# Editing an antibody Fv against an OmpR/PhoB-type domain

The target is an OmpR/PhoB-type domain-containing protein from an unclassified Mesorhizobium.

Target sequence: MSETCPCCRQPIPEIVDLTVDQSGILVRNGRFAALTRQEFSVFEDLRTAFPRMRSQEQLLTALYWDRPNEVPELKIIDVFVCKLRKKIKPLGLQIQTVWGQGYRFVPVATTGAANE

Starting Fv, with each chain numbered sequentially: VH: DVQLQESGPSLVKPSQTLSLTCSVTGDSVTSGTWSWIRKFPGNRLEYMGYVNIIGSTFYNPSLKSRISITRDTSKNQYYLDLNSVTTEDTATYYCANIEEGYWGQGTLVTVSA VL: DIVLTQSPATLSVTPGNSVSLSCRASQSISSELHWYQQKSHESPRLLIKYASTSVSGIPSRFSGSGSGTDFTLSINSVETEDFGMYFCQQLYTKLSTFGGGTKLEIK

Computed backbone of the complex, before any changes:
């Protein structure tokens, strides 16, 4: 019965056919998205932090750690997430809003058999 | 209970690649975030990087292009490769799941000519 | 990188007394901080997660407090088994970092 726990201990399928280029290009299933630097930073922070949620403050820190004199208001993160969502939706990728807290990457269920 | 165990060479020559294996039992390598951490002589700890549940990796920028962390879900193992080592890479290497507080026993790797 | 400064570097205490160990972050890390104990020739042992959350199997004499930049590990009525090194670790950024440690030793 412990194998059916709904928390992060259950296996979650890898995202099949996603290629992430450090220039901000995402490729999946013959489609691509070109992300701006800020959009790519948000995407990578959320993807690598999964299953953890990331707050607006954490995302802002990740984007502007090397530019402390240029830190915008927290709400700019919501703008970057909005733009990011539009660009990755055709690739079948999602970002969940965790109301009052921040954002979380949502993996798309596809088994690893497609990589053969 | 979850157990982690490091394995690999205890001696590596400068300029070679340090390769370590972490064997995970009691949990799946696909159900957690799995890290490599090293402890230098003098007790300073350095976080090297991780592979998360969906196979995405993060690496310490100070190790940049020298580090690679991979996993093999069929063997329930994950790996560290550290290229172009120098004597400054001499340390005790740990595999860990830091969110759950699981650490391996640690393995001392010495880099010397 | 977020720097964690632990103080004091060494703390001498008579068993039965209570102590507090300090960890200070170079910027706010909310409550994203773990405390570890490490004895000689052993792996680190997680004592407190997320600043103040207890860990199963850890004696109740260990407690954590703080948020933002200032964090404290408290040990009520220190026992002889408690002597060793104590580290803090921040998980606020993807690059996790560790404090330099506090050695707890018998007075």
């Amino acid at each position: 019965m412990s194998e059916t726990c709904p928390c992060c201990r259950q296996p979650i399928p890898e995202i099949v056919d996603l290629t992430v280029d450090q220039s901000g290009i995402l490729v999946r299933n013959g489609r691509f998205a070109a992300l701006t630097r800020q959009e790519f930073s948000v995407f990578e922070d959320l993807r690598t932090a999964f299953p953890r949620m990331r707050s607006q403050e954490q995302l802002l820190t990740a984007l502007y750690w090397d530019r402390p004199n240029e830190v915008p208001e927290l709400k700019i993160i919501d703008v970057f997430v909005c733009k990011l969502r539009k660009k990755i939706k055709p690739l079948g990728l999602q970002i969940q809003t965790v109301w009052g807290q921040g954002y979380r990457f949502v993996p798309v269920a596809t088994t690893g058999a497609a990589n053969e | 209970d979850v157990q982690l165990q490091e394995s690999g060479p205890s001696l590596v020559k400068p300029s070679q690649t340090l390769s370590l294996t972490c064997s995970v039992t009691g949990d799946s390598v696909t159900s957690g975030t799995w890290s490599w951490i090293r402890k230098f002589p003098g007790n300073r700890l350095e976080y090297m990087g991780y592979v998360n549940i969906i196979g995405s990796t993060f690496y310490n920028p100070s190790l940049k292009s020298r580090i690679s962390i991979t996993r093999d879900t069929s063997k329930n193992q994950y790996y560290l490769d550290l290229n172009s080592v120098t004597t400054e890479d001499t340390a005790t290497y740990y595999c860990a799941n830091i969110e759950e507080g699981y650490w391996g026993q640690g393995t001392l790797v010495t880099v010397s000519a | 990188d977020i720097v964690l400064t632990q103080s004091p570097a060494t703390l001498s205490v008579t068993p039965g007394n209570s102590v507090s160990l300090s960890c200070r972050a170079s910027q706010s890390i909310s409550s994203e901080l773990h405390w570890y104990q490490q004895k000689s020739h052993e792996s680190p042992r997680l004592l407190i997660k997320y600043a103040s959350t207890s860990v199963s199997g850890i004696p109740s004499r260990f407690s954590g407090s703080g948020s933002g930049t200032d964090f404290t590990l408290s040990i009520n009525s220190v026992e002889t088994e408690d002597f060793g090194m104590y580290f803090c670790q921040q998980l606020y950024t993807k690059l996790s970092t560790f404090g330099g440690g506090t050695k707890l030793e018998i007075k």

Every structure and outcome here is a computer's prediction of the interface, not a laboratory measurement.

## 1. H:I54→T

H: and L: mark the binder's heavy and light chains, and unprefixed residues belong to the target. H:I54, in CDR-H2, packs against F50, F105 and P107. Taking the parent (the best design so far) as the baseline, H:I54→T sharply lowers predicted affinity.

The mutant has no reliable docked position, so its contacts cannot be read. Threonine is smaller and carries a hydroxyl, which probably suits this patch of nonpolar rings poorly. The parent stays.

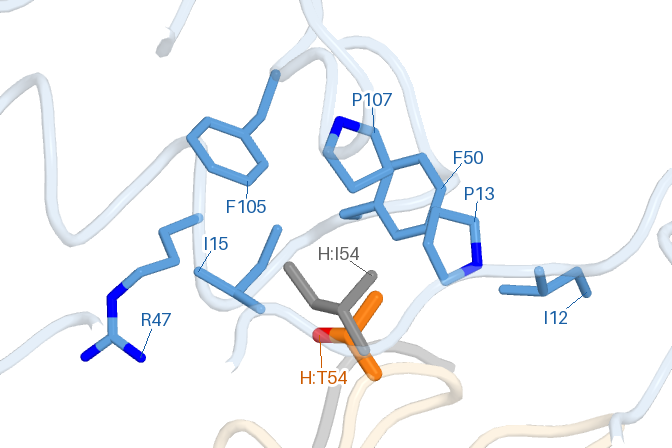
H:I54→T beside F50, F105 and P107, with the old side chain gray, the new one orange and target residues blue. Throughout, dashed lines are the polar contacts of just the one model drawn; a bond that most other predictions lack is treated as absent in the text.

## 2. L:Y92→E

L:Y92, in CDR-L3, lies against Q58 and hydrogen-bonds through its own backbone to R54 and Q58. With L:Y92→E, the binder's modelled hold on the target loosens greatly.

Again, no dependable pose emerges. Glutamate gives up the ring and brings a negative charge near E57, and either could account for the loss. Tyrosine is retained.

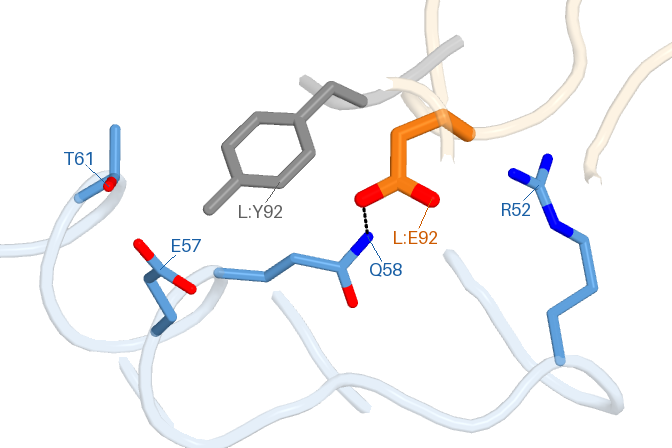
L:Y92→E with R52, E57, Q58 and T61.

## 3. L:Q27→H/L:Y92→W

L:Q27, in CDR-L1, only grazes T61, while L:Y92 rests on Q58 and makes its backbone hydrogen bonds. For L:Q27→H/L:Y92→W, the predicted binding call is an improvement on the parent.

L:W92 keeps the backbone bonds and spreads across E57, Q58 and T61 on a target helix. L:H27 packs against W65, as does the unedited L:I2. Broader packing is a plausible cause, though the credit cannot be divided between the edits. Both enter the new parent.

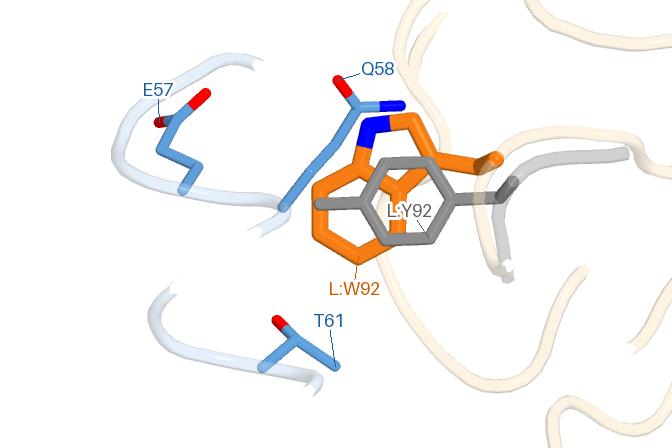
L:Y92→W with E57, Q58 and T61.

## 4. L:W92→Y/L:T93→S

L:W92 covers E57, Q58 and T61, and its neighbor L:T93 just brushes R54. Computationally, the mutant carrying L:W92→Y/L:T93→S binds much less favorably than the parent.

Tyrosine still packs on Q58 and T61 but no longer on E57, and serine remains marginal. L:I2 and L:H27 lose W65, and L:K94 loses a hydrogen bond to T48. The smaller side chains may seat the light chain less well, though neither edit is tested alone. Both are dropped.

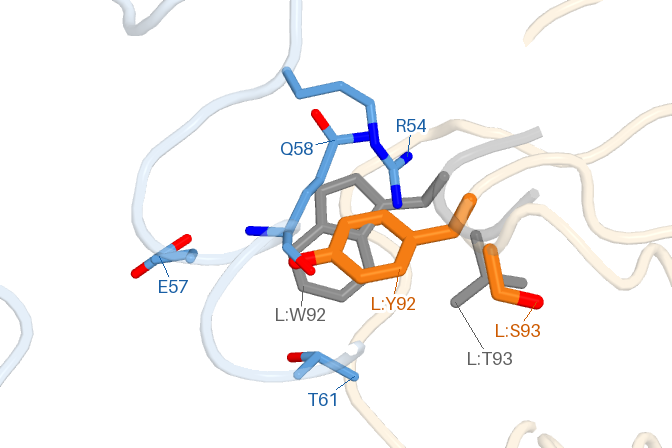
L:W92→Y/L:T93→S with R54, E57, Q58 and T61.

## 5. L:K94→R

L:K94, in CDR-L3, packs against D45 and hydrogen-bonds to T48, both on one target helix. L:K94→R is expected to improve binding.

Arginine preserves those contacts and adds a salt bridge to D45, probably because its broad guanidinium group reaches the carboxylate more readily. The gain comes despite a nearby like charge on R54 and the loss of L:W92's packing on T61. This mutant becomes the parent.

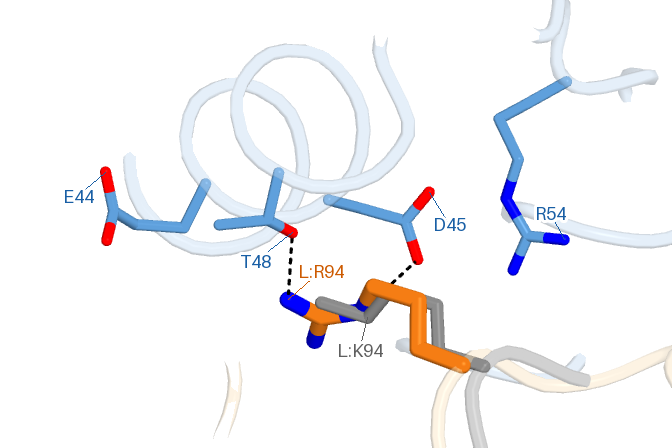
L:K94→R with E44, D45, T48 and R54.

## 6. H:N52→Q

H:N52, in CDR-H2, hydrogen-bonds to the backbone of R47, T48 and F50, where a helix gives way to a loop. Relative to the parent, H:N52→Q lowers predicted affinity by a wide margin.

Glutamine keeps the bonds to R47 and F50 but misses T48. New packing elsewhere, including H:T30 on E3 and H:I53 on P6, does not compensate. Backbone atoms have little freedom to adjust, so an amide on a longer stalk probably fits them less exactly. Asparagine stays.

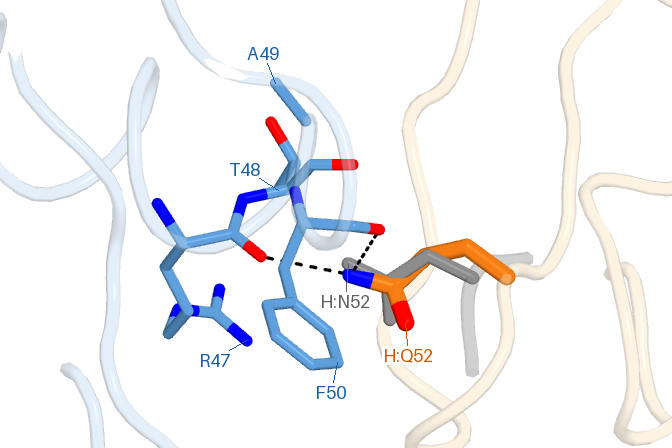
H:N52→Q with R47, T48, A49 and F50.

## 7. L:L91→M

L:L91, in CDR-L3, makes only glancing contact with R52. With L:L91→M, the computed hold on the target is essentially unchanged.

Methionine merely skims Q58, while L:W92 regains its packing on T61. Exchanging nonpolar side chains at the fringe of the interface seems to matter little, and the parent stands.

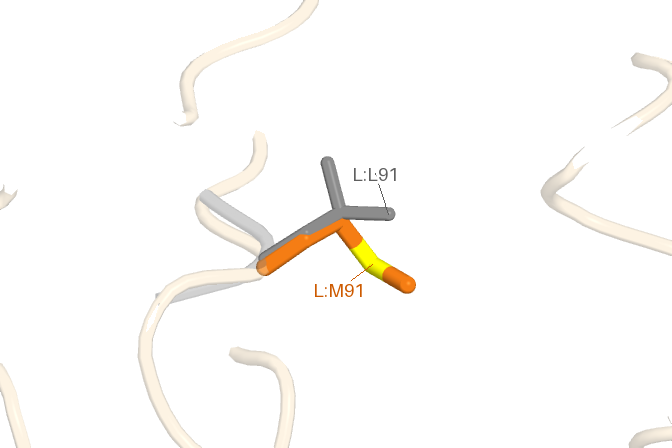
L:L91→M, with no target residue close enough to be drawn.

## 8. H:G55→H

H:G55, in CDR-H2, lies just within reach of E14. The predicted binding call for H:G55→H is about level with the parent.

Histidine finds no lasting partner on the target, although L:W92 again picks up T61. The loop apparently has room for a side chain here but makes no use of this one. Glycine is kept.

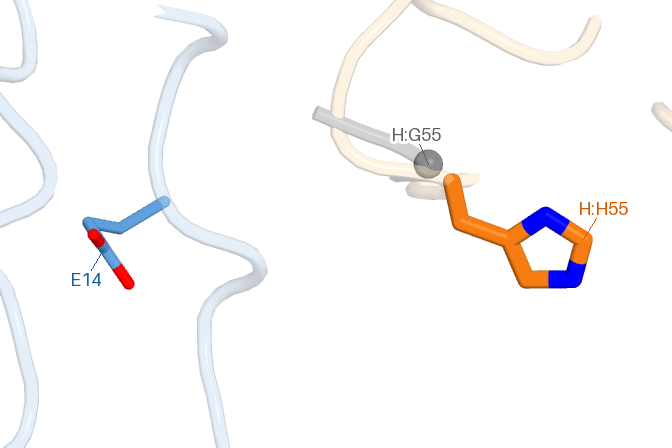
H:G55→H with E14.

## 9. L:L91→F

This edit puts an aromatic ring in place of L:L91, which scarcely meets R52. In the computation, the mutant with L:L91→F binds comparably to the parent.

Phenylalanine is just as remote from R52, and the T61 contact of L:W92 returns once more. Extra bulk probably adds little when it hardly reaches the target. The edit is not adopted.

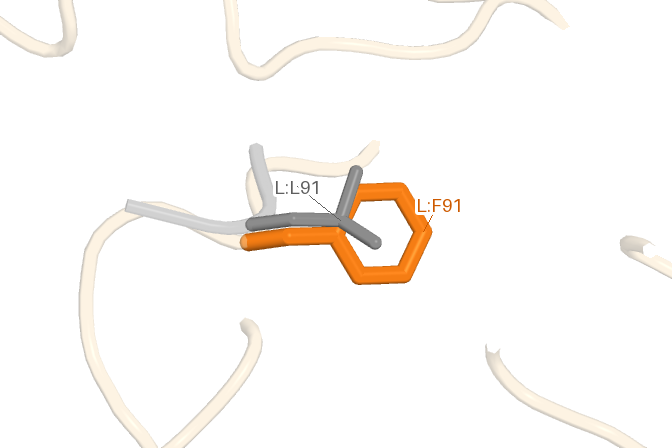
L:L91→F, with no target residue near enough to show.

## 10. L:R94→T

L:R94 packs and forms a salt bridge with D45, hydrogen-bonds to T48 and sits near the positive R54. L:R94→T is expected to leave binding about where it is.

Threonine only brushes these residues. H:F58 takes over packing on T48 from H:S56, and L:W92 gains T61. Those shifts, along with relief from repulsion by R54, may offset the lost bonds. The salt bridge therefore appears dispensable, but the parent keeps arginine.

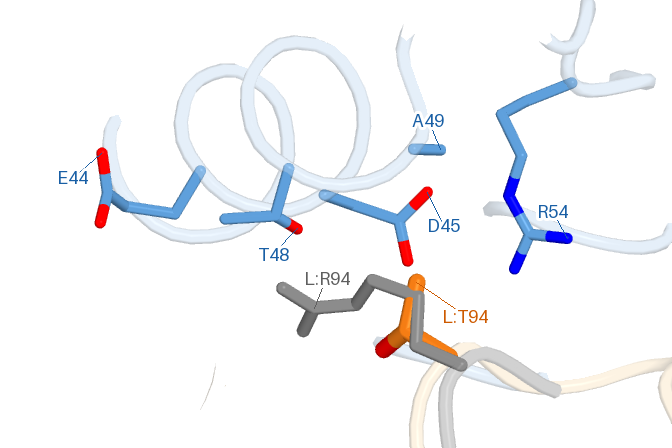
L:R94→T with D45, T48, A49 and R54.

## 11. H:I53→V

H:I53, in CDR-H2, packs against the loop residues I12, F50 and P51. H:I53→V keeps predicted affinity near the parent's baseline.

Valine lets go of I12 but holds F50 and P51, and H:S28 gains packing and a hydrogen bond with E3. A shorter branched hydrophobe seems sufficient for the main contact. With no clear gain, isoleucine remains.

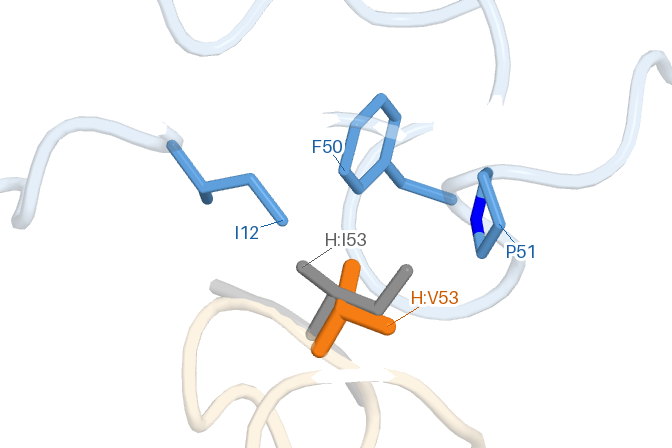
H:I53→V with I12, F50 and P51.

## 12. L:R94→Y

Here a phenol ring replaces L:R94, the partner of D45 and T48. With L:R94→Y, the predicted hold on the target loosens drastically.

The mutant cannot be placed on the target with confidence. Since threonine is tolerated, losing the charge is unlikely to be the whole explanation. A rigid, bulky ring may not fit among D45, T48 and R54. The parent is unchanged.

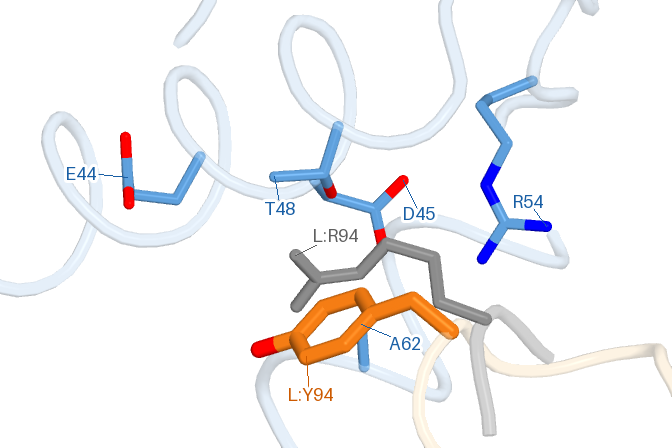
L:R94→Y with E44, D45, T48 and R54.

## 13. H:I54→S/L:T93→L

H:I54 sits against F50, F105 and P107, whereas L:T93 has only faint contact with R54 and T61. For H:I54→S/L:T93→L, the predicted binding call is far weaker than the parent.

No trustworthy pose is available to inspect. Serine strips nonpolar surface from H:54, echoing the threonine of mutant 1, so it is the likelier cause, though leucine could contribute. Neither edit goes forward.

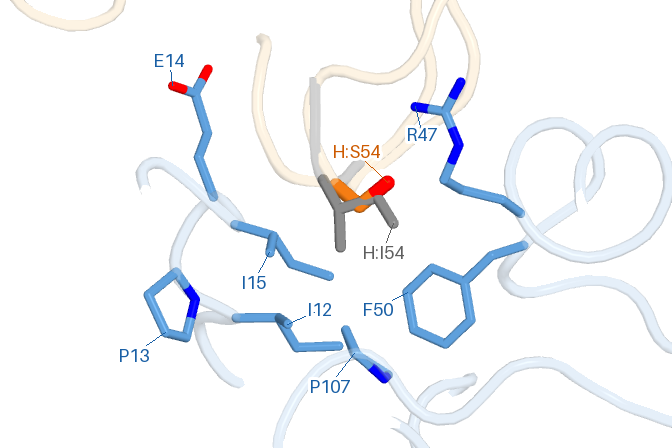
H:I54→S laid onto the parent's pose, with I15, R47, F50 and P107.

## 14. L:R94→M

Methionine offers a long but uncharged side chain where L:R94 bonds to D45 and T48. Computationally, the mutant carrying L:R94→M binds less favorably than the parent.

It packs against D45, T48, A49 and R54, but the salt bridge and hydrogen bond are gone. It may cover polar groups without satisfying them, a cost that the short threonine could largely avoid. Arginine stays.

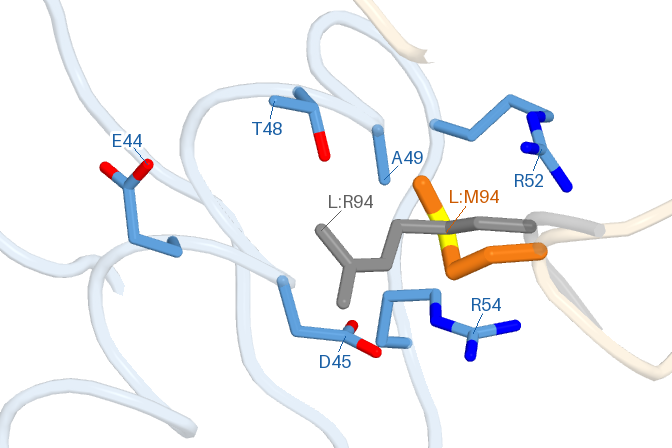
L:R94→M with D45, T48, A49 and R54.

## 15. H:I54→N/L:T93→Q

These edits place amides at H:I54, on the F50, F105 and P107 patch, and at L:T93, on the margin of R54 and T61. H:I54→N/L:T93→Q is expected to weaken binding severely.

Asparagine still touches F50 and bonds to the R47 backbone, but it loses F105 and P107. H:N52 and H:S56 both lose their hydrogen bonds to R47, while L:Q93 and L:W92 pack on T61. The effects are not separable, yet the result again fits a need for a hydrophobe at H:54. The mutant is set aside.

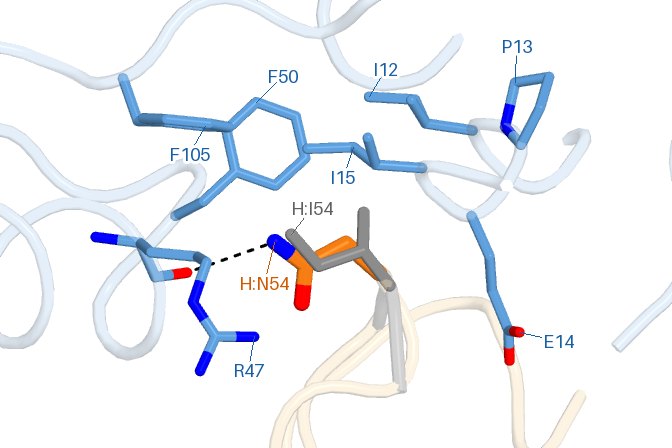
H:I54→N with I15, R47, F50 and F105.

## 16. L:T93→D/L:R94→N

L:T93 lightly touches R54 and T61, and L:R94 engages D45 and T48. Against the parent's baseline, L:T93→D/L:R94→N lowers predicted affinity.

L:D93 forms a salt bridge with R54 but also approaches the negative D45. L:N94 hydrogen-bonds to D45, T48 and R52 and packs on A49. Charge repulsion and the cost of shedding water from polar groups may outweigh the new bonds, although the loss cannot be assigned to either edit. Both are discarded.

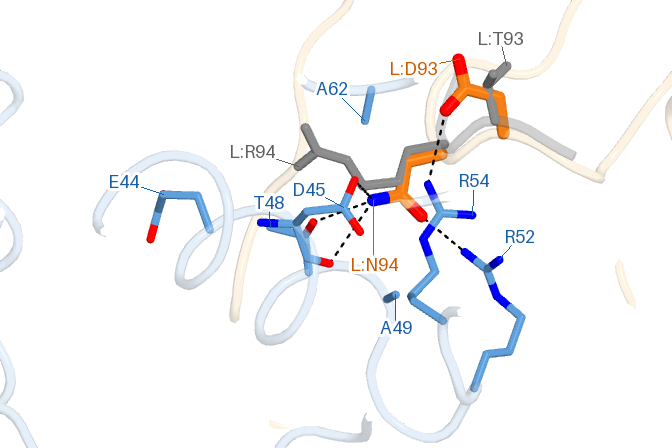
L:T93→D/L:R94→N with D45, T48, A49, R52 and R54.

## 17. H:S56→A

H:S56, in CDR-H2, packs against R47 and T48 and hydrogen-bonds to R47. With H:S56→A, the modelled hold on the target tightens.

Alanine keeps the packing and gives up the hydrogen bond, so the contacts alone do not explain the gain. Possibly the hydroxyl costs more to remove from water than its bond repays. This mutant is the new parent.

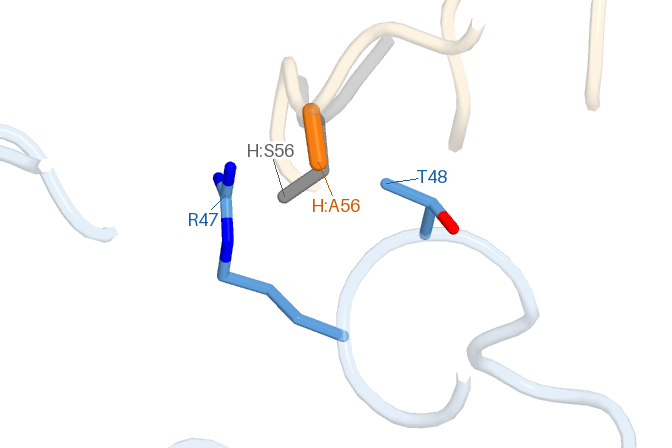
H:S56→A with R47 and T48.

## 18. L:L91→D

In the current parent, L:L91 just grazes Q58. The predicted binding call for L:L91→D is roughly unchanged.

Aspartate forms a salt bridge with R52. H:F58 also gains packing on T48, and L:H27 and L:R94 bond to the backbone of W65 and E44, respectively. These additions bring no evident benefit, perhaps because desolvating the charge cancels them. Leucine is retained.

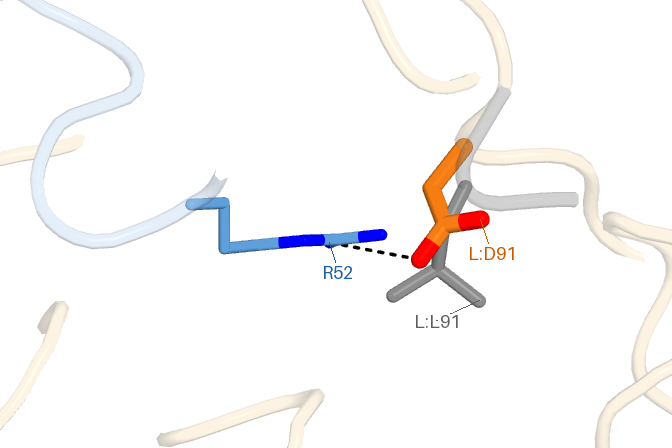
L:L91→D with R52.

## The resulting design

The best design overall is mutant 17, which carries H:S56→A/L:Q27→H/L:Y92→W/L:K94→R. It is predicted to bind far better than the starting Fv, with moderate confidence in the modelled interface.

Final sequence: VH: DVQLQESGPSLVKPSQTLSLTCSVTGDSVTSGTWSWIRKFPGNRLEYMGYVNIIGATFYNPSLKSRISITRDTSKNQYYLDLNSVTTEDTATYYCANIEEGYWGQGTLVTVSA VL: DIVLTQSPATLSVTPGNSVSLSCRASHSISSELHWYQQKSHESPRLLIKYASTSVSGIPSRFSGSGSGTDFTLSINSVETEDFGMYFCQQLWTRLSTFGGGTKLEIK

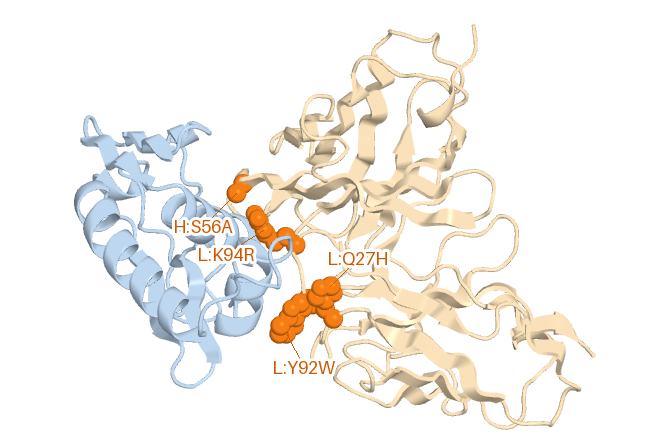
The whole final complex, with the target pale blue, the binder pale orange and side chains that differ from the start as orange spheres.

## What this target wants from a binder

In CDR-H2, the predictions favor a hydrophobe at H:54 against F50, F105 and P107, and the short amide of H:N52 against the backbone of R47, T48 and F50. Isoleucine or valine serves at H:53, and alanine is preferred to serine at H:56. H:Y50 on T48 and the salt bridges from H:E99 to R52 and H:R71 to E14 also support the final interface, though these positions are untested.

In CDR-L3, they favor a large aromatic at L:92 along E57, Q58 and T61, with tryptophan doing best in the company of L:H27 and L:T93. At L:94, arginine suits D45 and T48, and threonine does about as well. L:91 and H:55 tolerate the edits tried without gaining from them.

The predictions argue against small polar residues at H:54, a longer amide at H:52, glutamate at L:92, and tyrosine or methionine at L:94. They also give little reason to pursue hydrogen bonds or salt bridges for their own sake, since adding them does not reliably improve computed binding and removing one can help.